The binder covered a surface of a bacterial AMMECR1 domain-containing protein made up of a loop bearing arginine and aromatic side chains, an acidic loop, one face of a helix and a few strand residues.

Target sequence: MDSSAVKLARQSIDHFLNYGTQLPTPSNIPAELCGQAGVFVSLKKDGELRGCIGTFAPTRESIAAEIIANAISAGTEDPRFWPVTTDELPDLTVSVDILSAPERVESLAVLDPKRYGVIVKRGRRSGLLLPDLDGVDTVEEQISIAMNKAGIDPHEEIELYRFSVTRHT

Starting minibinder, 85 residues: MSEAIRKFAEALRARQGNLRLSEEDIEELLRLLREAAEELERDGKIKIFLKATVKDEDGEKEEPFNYFFLFRYNKETKIITASVI

Predicted starting complex, target first:
């Protein structure tokens, strides 16, 4: 049985693929989706990533609104993948990560690639890596990948943040 | 292992898959995979970094785009799979 967050994400993608418009935010959303947070929507097909887009911090009036927008982006705007088609919808596994407010850290000792995601920043460049990703086993790997995604050279100084997620399936 | 890579390459090219990779990017990915074949067979998994290019919506500008792949090899089925980090 899908969580409320996942049901909303599925409804959003389905609505967009069939009607070409964004699903309006429902008037009767559960309390856990009324606050504000960064949200990542992840789509998998046959156990493999199919799309994953999200926001580091809230950009919309509610988590529900964030889910609705980011589900469309994960399904149709991830540059790594061609857009999801209507025929694929039954085969997708959907998850929604609701992020804690990121906190700045000064030490690698408080990081853990299984427990925390990271955000690296240098000026206007930023990169993020979610926690608990297959193949990302060390803090050094986690930071290196996040910096590379941001276009930050390994020797540049960075601001480093950690965050946790509540993963809804 | 070379047969597993050949089958992976055939599947990748036949479908083009869901990934937005050009033929040049596919060829480079397969080159990197072949270079890592002994490690993949030994360890069952390997991470491969691919510098690719994508075109913007207008099709006029090629932009660099980095992929991080996790390859896994199942010794029982002899199937190679790839996922994106």

Binder residues 18 to 20 followed the target's Arg80–Trp82 loop, with Phe65, Tyr67 and Val84 also meeting target Arg80. The binder's first and second strands reached target Asp134 and Gly135, and the helix carrying Glu141, Ile145 and Asn148. All structures and outcomes described here were computed, and none was measured. Each mutant was compared with its parent, the best design at that point.

The predicted effect of changing phenylalanine 68 to histidine, in the second strand, was neutral. His68 kept the contacts with target Ile145 and Asn148, hydrogen-bonded to the latter and reached Lys149. These additions brought no evident advantage, and the parent was retained.

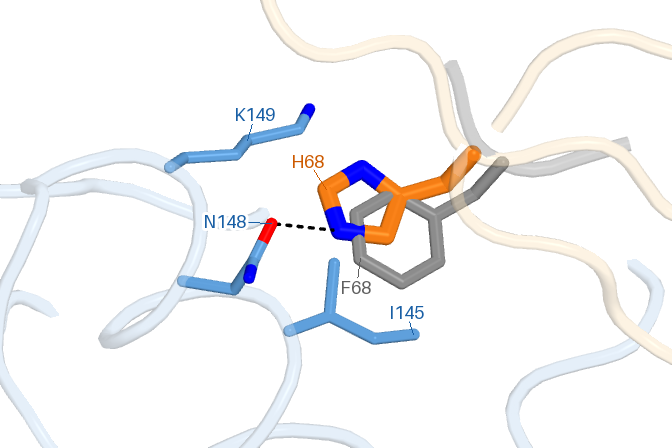
Phenylalanine 68 (gray) to histidine (orange), with target Ile145, Asn148 and Lys149 (blue). The close-ups each come from a single predicted structure, whose polar contacts are dashed; the text counts only contacts that most of the models share.

Changing arginine 20 to lysine together with phenylalanine 49 to alanine was likely neutral for modelled binding. In the loop, Lys20, also long and positively charged, preserved the contacts with target Arg80, Phe81 and Trp82. In the first strand, Ala49 scarcely reached target Asn148, while binder Ile85 left target Val136. Neither change was kept.

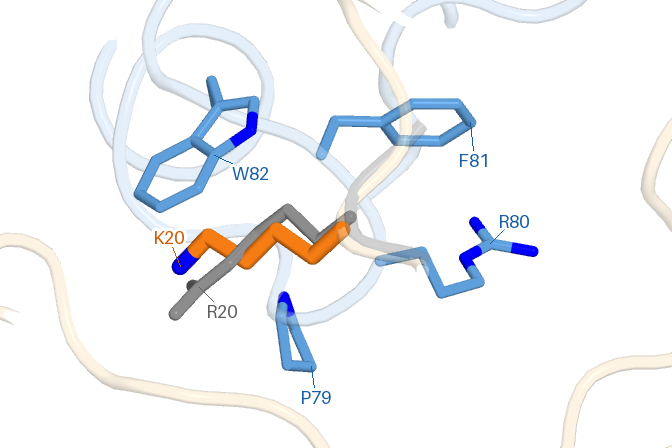
Arginine 20 to lysine, with target Pro79 through Trp82.

The mutant combining phenylalanine 68 to tyrosine with isoleucine 85 to valine was classed by prediction as affinity-neutral. Tyr68 touched target Ile145 but no longer Asn148. The shorter, C-terminal Val85 lost target Val136 while keeping its backbone hydrogen bond to Arg80. These losses seemed tolerable, but the parent stood.

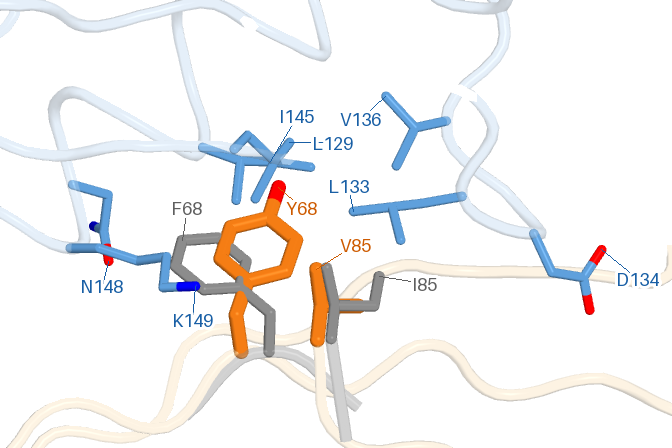
Isoleucine 85 to valine and phenylalanine 68 to tyrosine, with target Val136, Ile145 and Asn148.

With phenylalanine 68 changed to serine, predicted binding was enhanced. Ser68 gave up packing against the target helix and hydrogen-bonded to its Asn148. Binder Phe49 now reached target Ser144 and Ile145, and binder Asn66 bonded to the Asn148 backbone. Since histidine had also bonded to Asn148 without benefit, the gain probably came from removing a ring and letting the neighbors settle closer. This mutant became the parent.

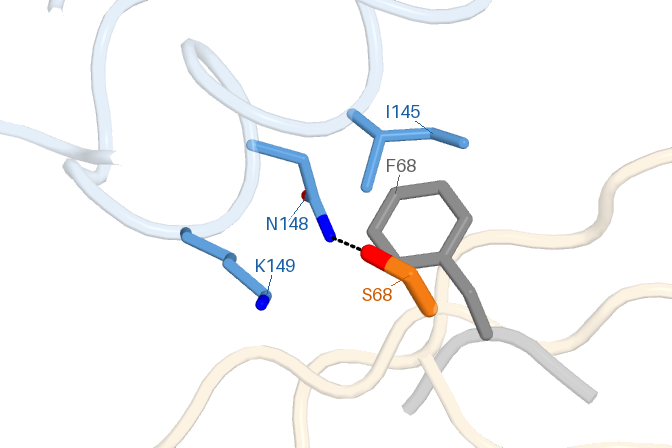
Phenylalanine 68 to serine, with target Ile145, Asn148 and Lys149.

Checked in silico, arginine 20 to tryptophan looked like a downgrade and was dropped. The backbone hydrogen bond to target Arg80 survived, but packing against Arg80 and Phe81 was lost, leaving only Trp82. A rigid indole apparently could not follow this loop as a flexible chain did.

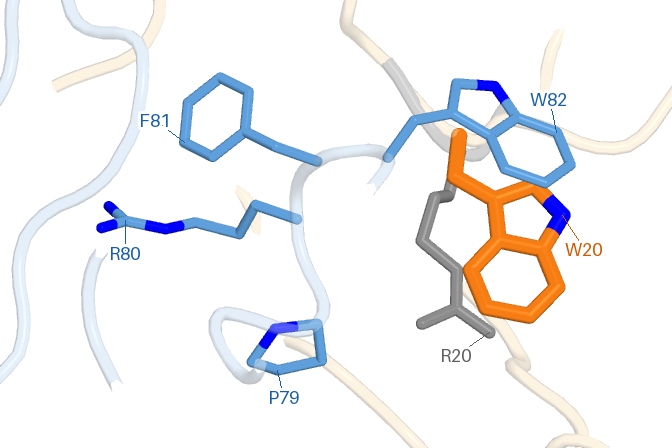
Arginine 20 to tryptophan, with target Pro79 through Trp82.

Taken on its own, valine 84 to methionine, in the third strand, appeared to disfavor modelled binding. The parent's valine only grazed target Leu49, Arg80 and Phe81, whereas methionine rested against Phe81, and binder Ile85 gained target Leu129. The contacts did not explain the decline, although valine generally suits a strand better. Val84 stayed.

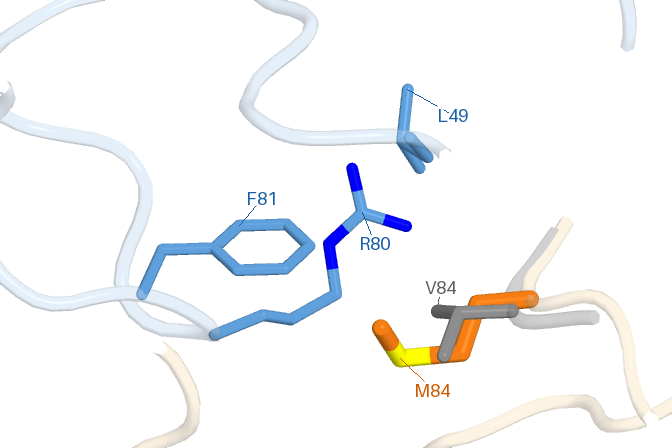
Valine 84 to methionine, with target Leu49, Arg80 and Phe81.

The computed effect of arginine 72 to leucine, in the second strand, was detrimental. In this parent Arg72 only brushed target Asp134 and Gly135, and leucine made no persistent contact. Losing a positive charge near the acidic loop may have mattered, since electrostatic attraction does not require close packing. The arginine was retained.

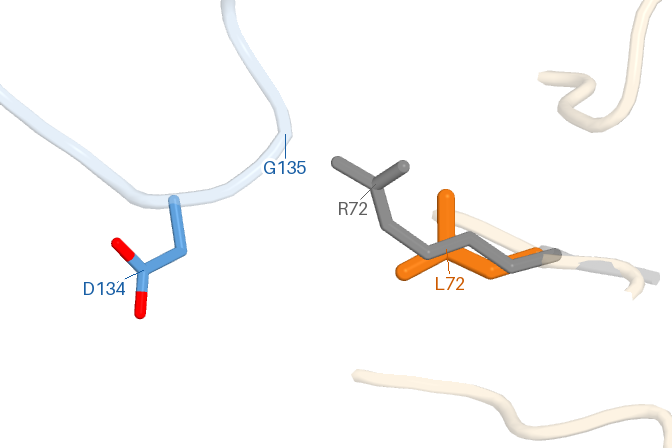
Arginine 72 to leucine, with target Asp134 and Gly135.

Relative to the parent, asparagine 18 to isoleucine was likely beneficial for predicted binding. Either loop residue lay against target Arg50 and paired its backbone with that of Trp82, but binder Gln16 now added a backbone hydrogen bond to target Trp82. The branched side chain may have steadied the binder loop. Ile18 was carried forward.

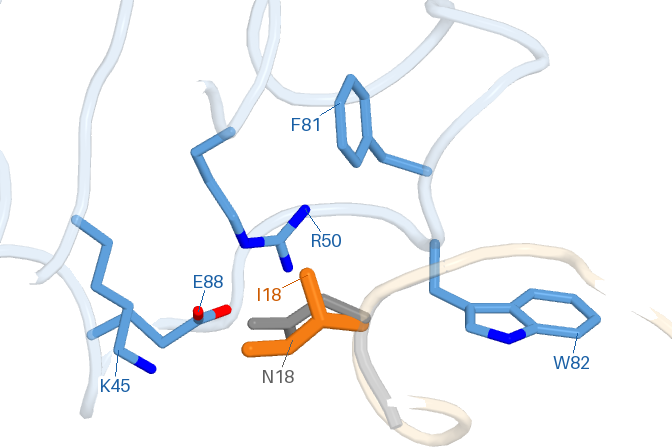
Asparagine 18 to isoleucine, with target Arg50, Phe81 and Trp82.

Arginine 20 to tyrosine was classed by prediction as strongly affinity-reducing and was discarded. Tyr20 kept the backbone bond and contacts with target Phe81 and Trp82 but, like tryptophan, lost the packing against Arg80. That shared loss suggested a cause, without explaining why tyrosine cost so much.

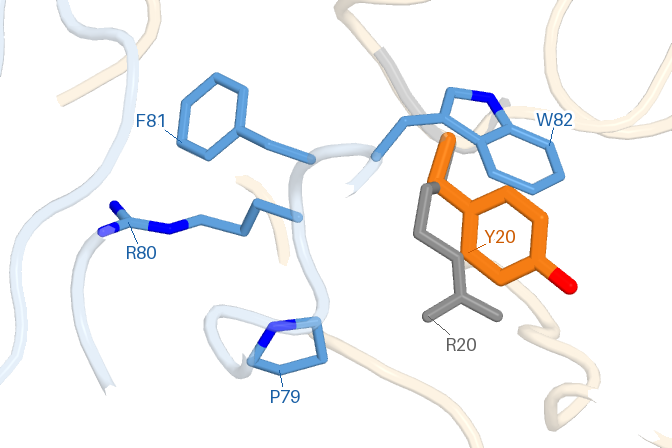
Arginine 20 to tyrosine, with target Pro79 through Trp82.

With arginine 72 changed to histidine, binding was expected to be reduced. His72 grazed target Gly135 and no longer reached Asp134, and binder Ser83 lost a hydrogen bond to target Glu48. Like leucine, histidine is shorter than arginine and largely uncharged, which again pointed to charge and reach. The parent was unchanged.

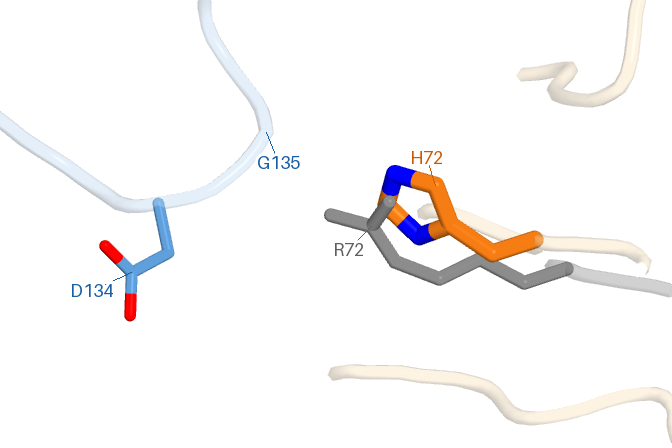
Arginine 72 to histidine, with target Asp134 and Gly135.

Evaluated in silico, glycine 17 to isoleucine with arginine 20 to alanine looked like a step down. Loop position 17 stayed at the fringe of target Trp82, while Ala20 kept its backbone bond to target Arg80 but lost the packing there. Binder Val84 gained contact with that arginine. The result fitted the earlier pattern at position 20, although the changes could not be separated, and neither was kept.

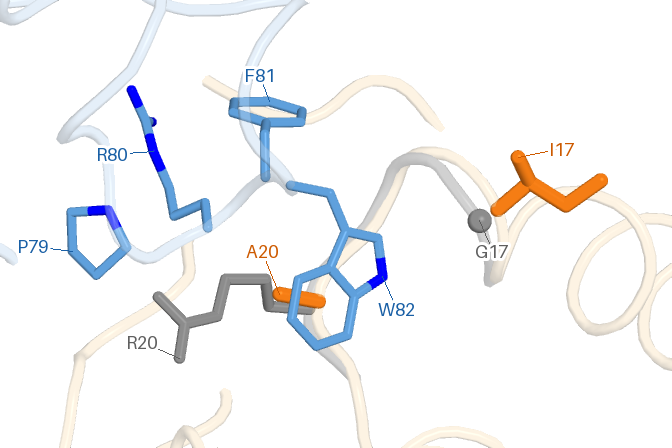
Arginine 20 to alanine and glycine 17 to isoleucine, with target Pro79 through Trp82.

By itself, phenylalanine 49 to tyrosine appeared binding-neutral in the model. The ring still covered target Ile145 and Asn148, and a hydrogen bond replaced the packing against Ser144, while binder Phe65 lost target Arg80. The hydroxyl seemed to be accommodated without net benefit, and Phe49 remained.

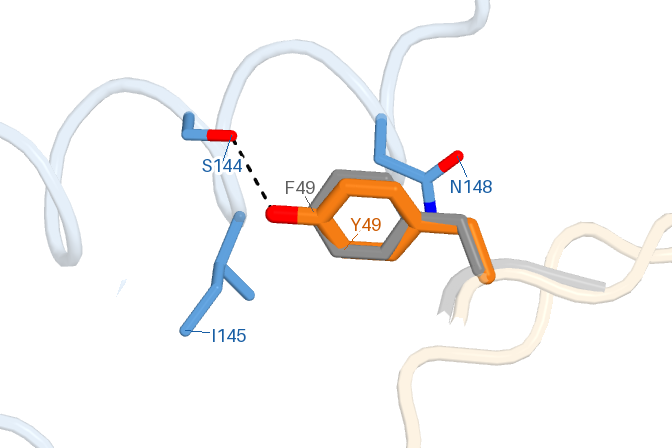
Phenylalanine 49 to tyrosine, with target Ser144, Ile145 and Asn148.

The predicted effect of phenylalanine 49 to leucine was strongly detrimental. Leucine reached target Asn148 but neither Ser144 nor Ile145. Binder Asn66 lost its packing against Asn148, binder Tyr67 its backbone bond to that residue, and binder Ile85 its contact with target Val136. Alanine had been tolerated in a double mutant, but before Ser68 was present, so the ring may have become important only once it lay along the helix. The change was rejected.

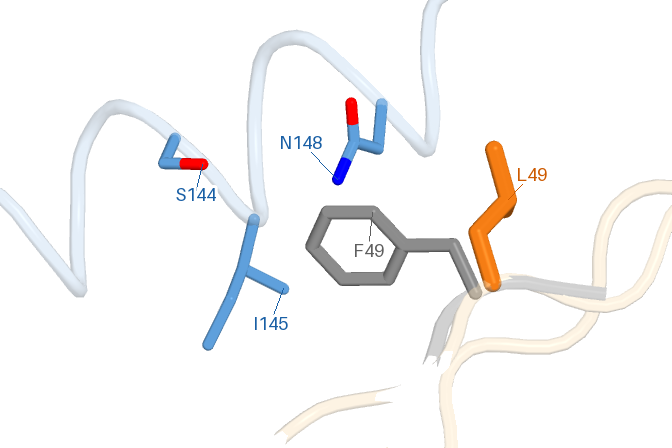
Phenylalanine 49 to leucine, with target Ser144, Ile145 and Asn148.

Tyrosine 67 to phenylalanine, in the second strand, was likely beneficial for computed binding. Removing the hydroxyl cost a hydrogen bond to the target Arg80 backbone, yet the ring stayed against Arg80 and the backbone bond to target Asn148 held. Binder Val84 gained contact with Arg80, while binder Leu19 lost its bond to target Trp82. The hydroxyl's bond perhaps had not repaid the cost of shedding water. Phe67 joined the parent.

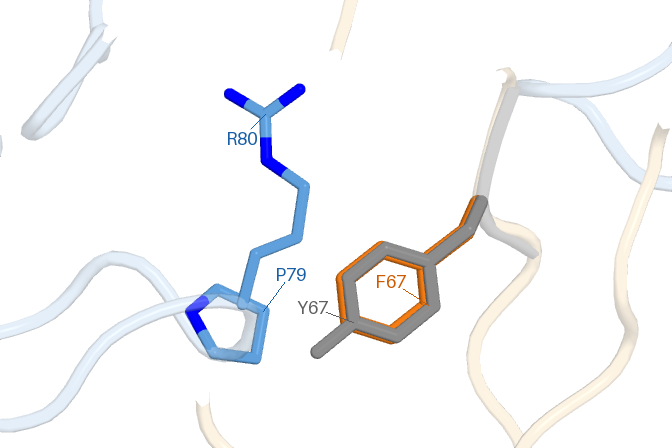
Tyrosine 67 to phenylalanine, with target Pro79 and Arg80.

On this new parent, phenylalanine 49 to leucine was classed by prediction as affinity-reducing. Contact with target Ser144 and Ile145 again vanished, as did hydrogen bonds from binder Asn66 and Phe67 to target Asn148. A new bond from binder Lys47 to target Ser144 evidently did not compensate, and Phe49 was kept.

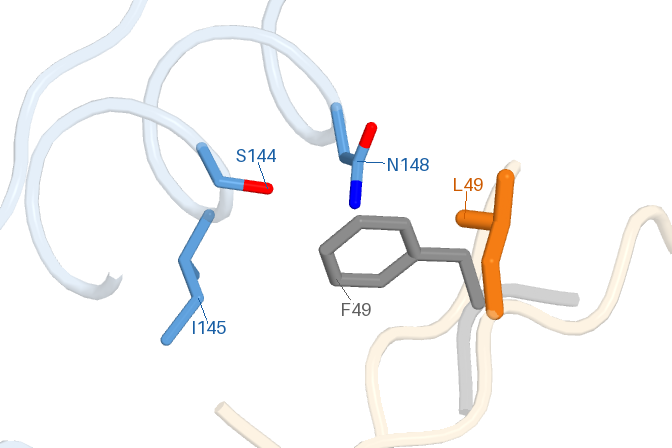
Phenylalanine 49 to leucine, beside target Ser144, Ile145 and Asn148.

With isoleucine 18 changed to methionine and lysine 47 to arginine, predicted binding was greatly reduced. Met18 reproduced the isoleucine's contacts. Arg47, in the first strand, kept the hydrogen bond to target Gly135 and the salt bridge to Glu141, but lost packing against that glutamate. Binder Gln16, Lys45 and Phe49 lost interactions with target Trp82, Glu141 and Ser144, respectively. Either change could have been responsible, and both were dropped.

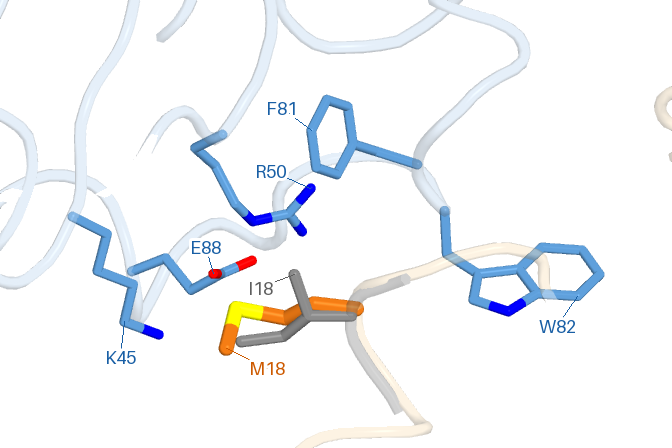
Isoleucine 18 to methionine, with target Arg50, Phe81 and Trp82.

Checked in silico, phenylalanine 65 to valine with phenylalanine 71 to valine looked like a large upgrade. Val65 kept target Pro79 and released Arg80, position 71 had no lasting target contact before or after, and binder Lys45 lost its salt bridge to target Glu141. These contacts did not account for the gain. Both positions lay in the second strand, which valines may have stabilized, but neither could be credited alone. Both were carried forward.

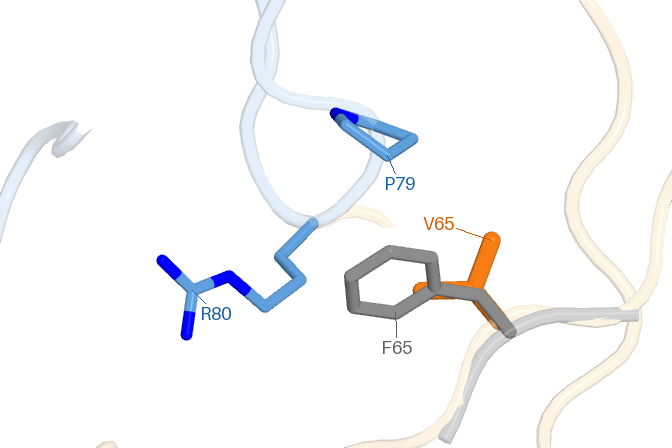
Phenylalanine 65 to valine, with target Pro79 and Arg80.

Taken alone, returning serine 68 to phenylalanine appeared to disfavor predicted binding. The ring regained target Ile145 at the expense of the hydrogen bond to Asn148. Binder Phe49 lost target Ser144 and Ile145, and binder Asn66 its bond to the Asn148 backbone. This reversal supported the inference that a ring at 68 kept its neighbors off the helix, and Ser68 was retained.

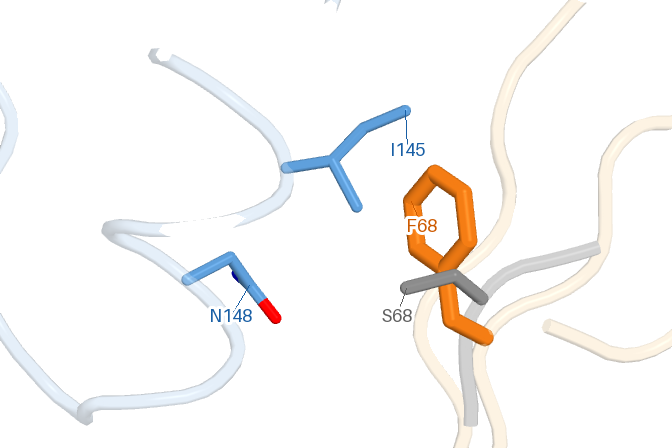
Serine 68 to phenylalanine, with target Ile145 and Asn148.

The best design overall differed from the start by Ile18, Val65, Phe67, Ser68 and Val71. It ranked far above the starting design, and its interface was predicted with confidence.

Final sequence: MSEAIRKFAEALRARQGILRLSEEDIEELLRLLREAAEELERDGKIKIFLKATVKDEDGEKEEPVNFSFLVRYNKETKIITASVI

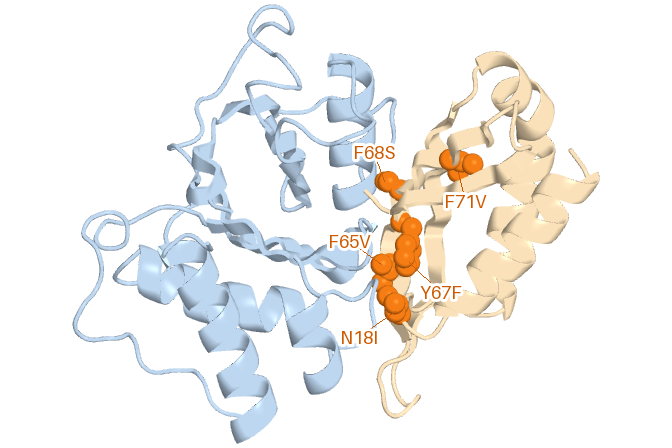
The final complex, with the target pale blue, the binder pale orange and side chains differing from the start as orange spheres.

Along the target's Arg80–Trp82 loop, the predictions favored backbone pairing through binder positions 18 and 20, with isoleucine at 18 and a long, flexible, positive side chain at 20. Nearby, they preferred phenylalanine to tyrosine at binder position 67, valine to methionine at 84, and valines, tested only together, at 65 and 71. Against the target helix, they favored an aromatic ring at binder position 49 and a small polar residue at 68, with Asn66 and the backbone of 67 also engaging target Asn148. Facing target Glu141 and Asp134, the best design kept the positive charges of Lys47 and Arg72. The choices to avoid, by these predictions, were aromatic residues at 20, a ring at 68, leucine at 49, shorter uncharged residues at 72, and the pairings of Ile17 with Ala20 and Met18 with Arg47.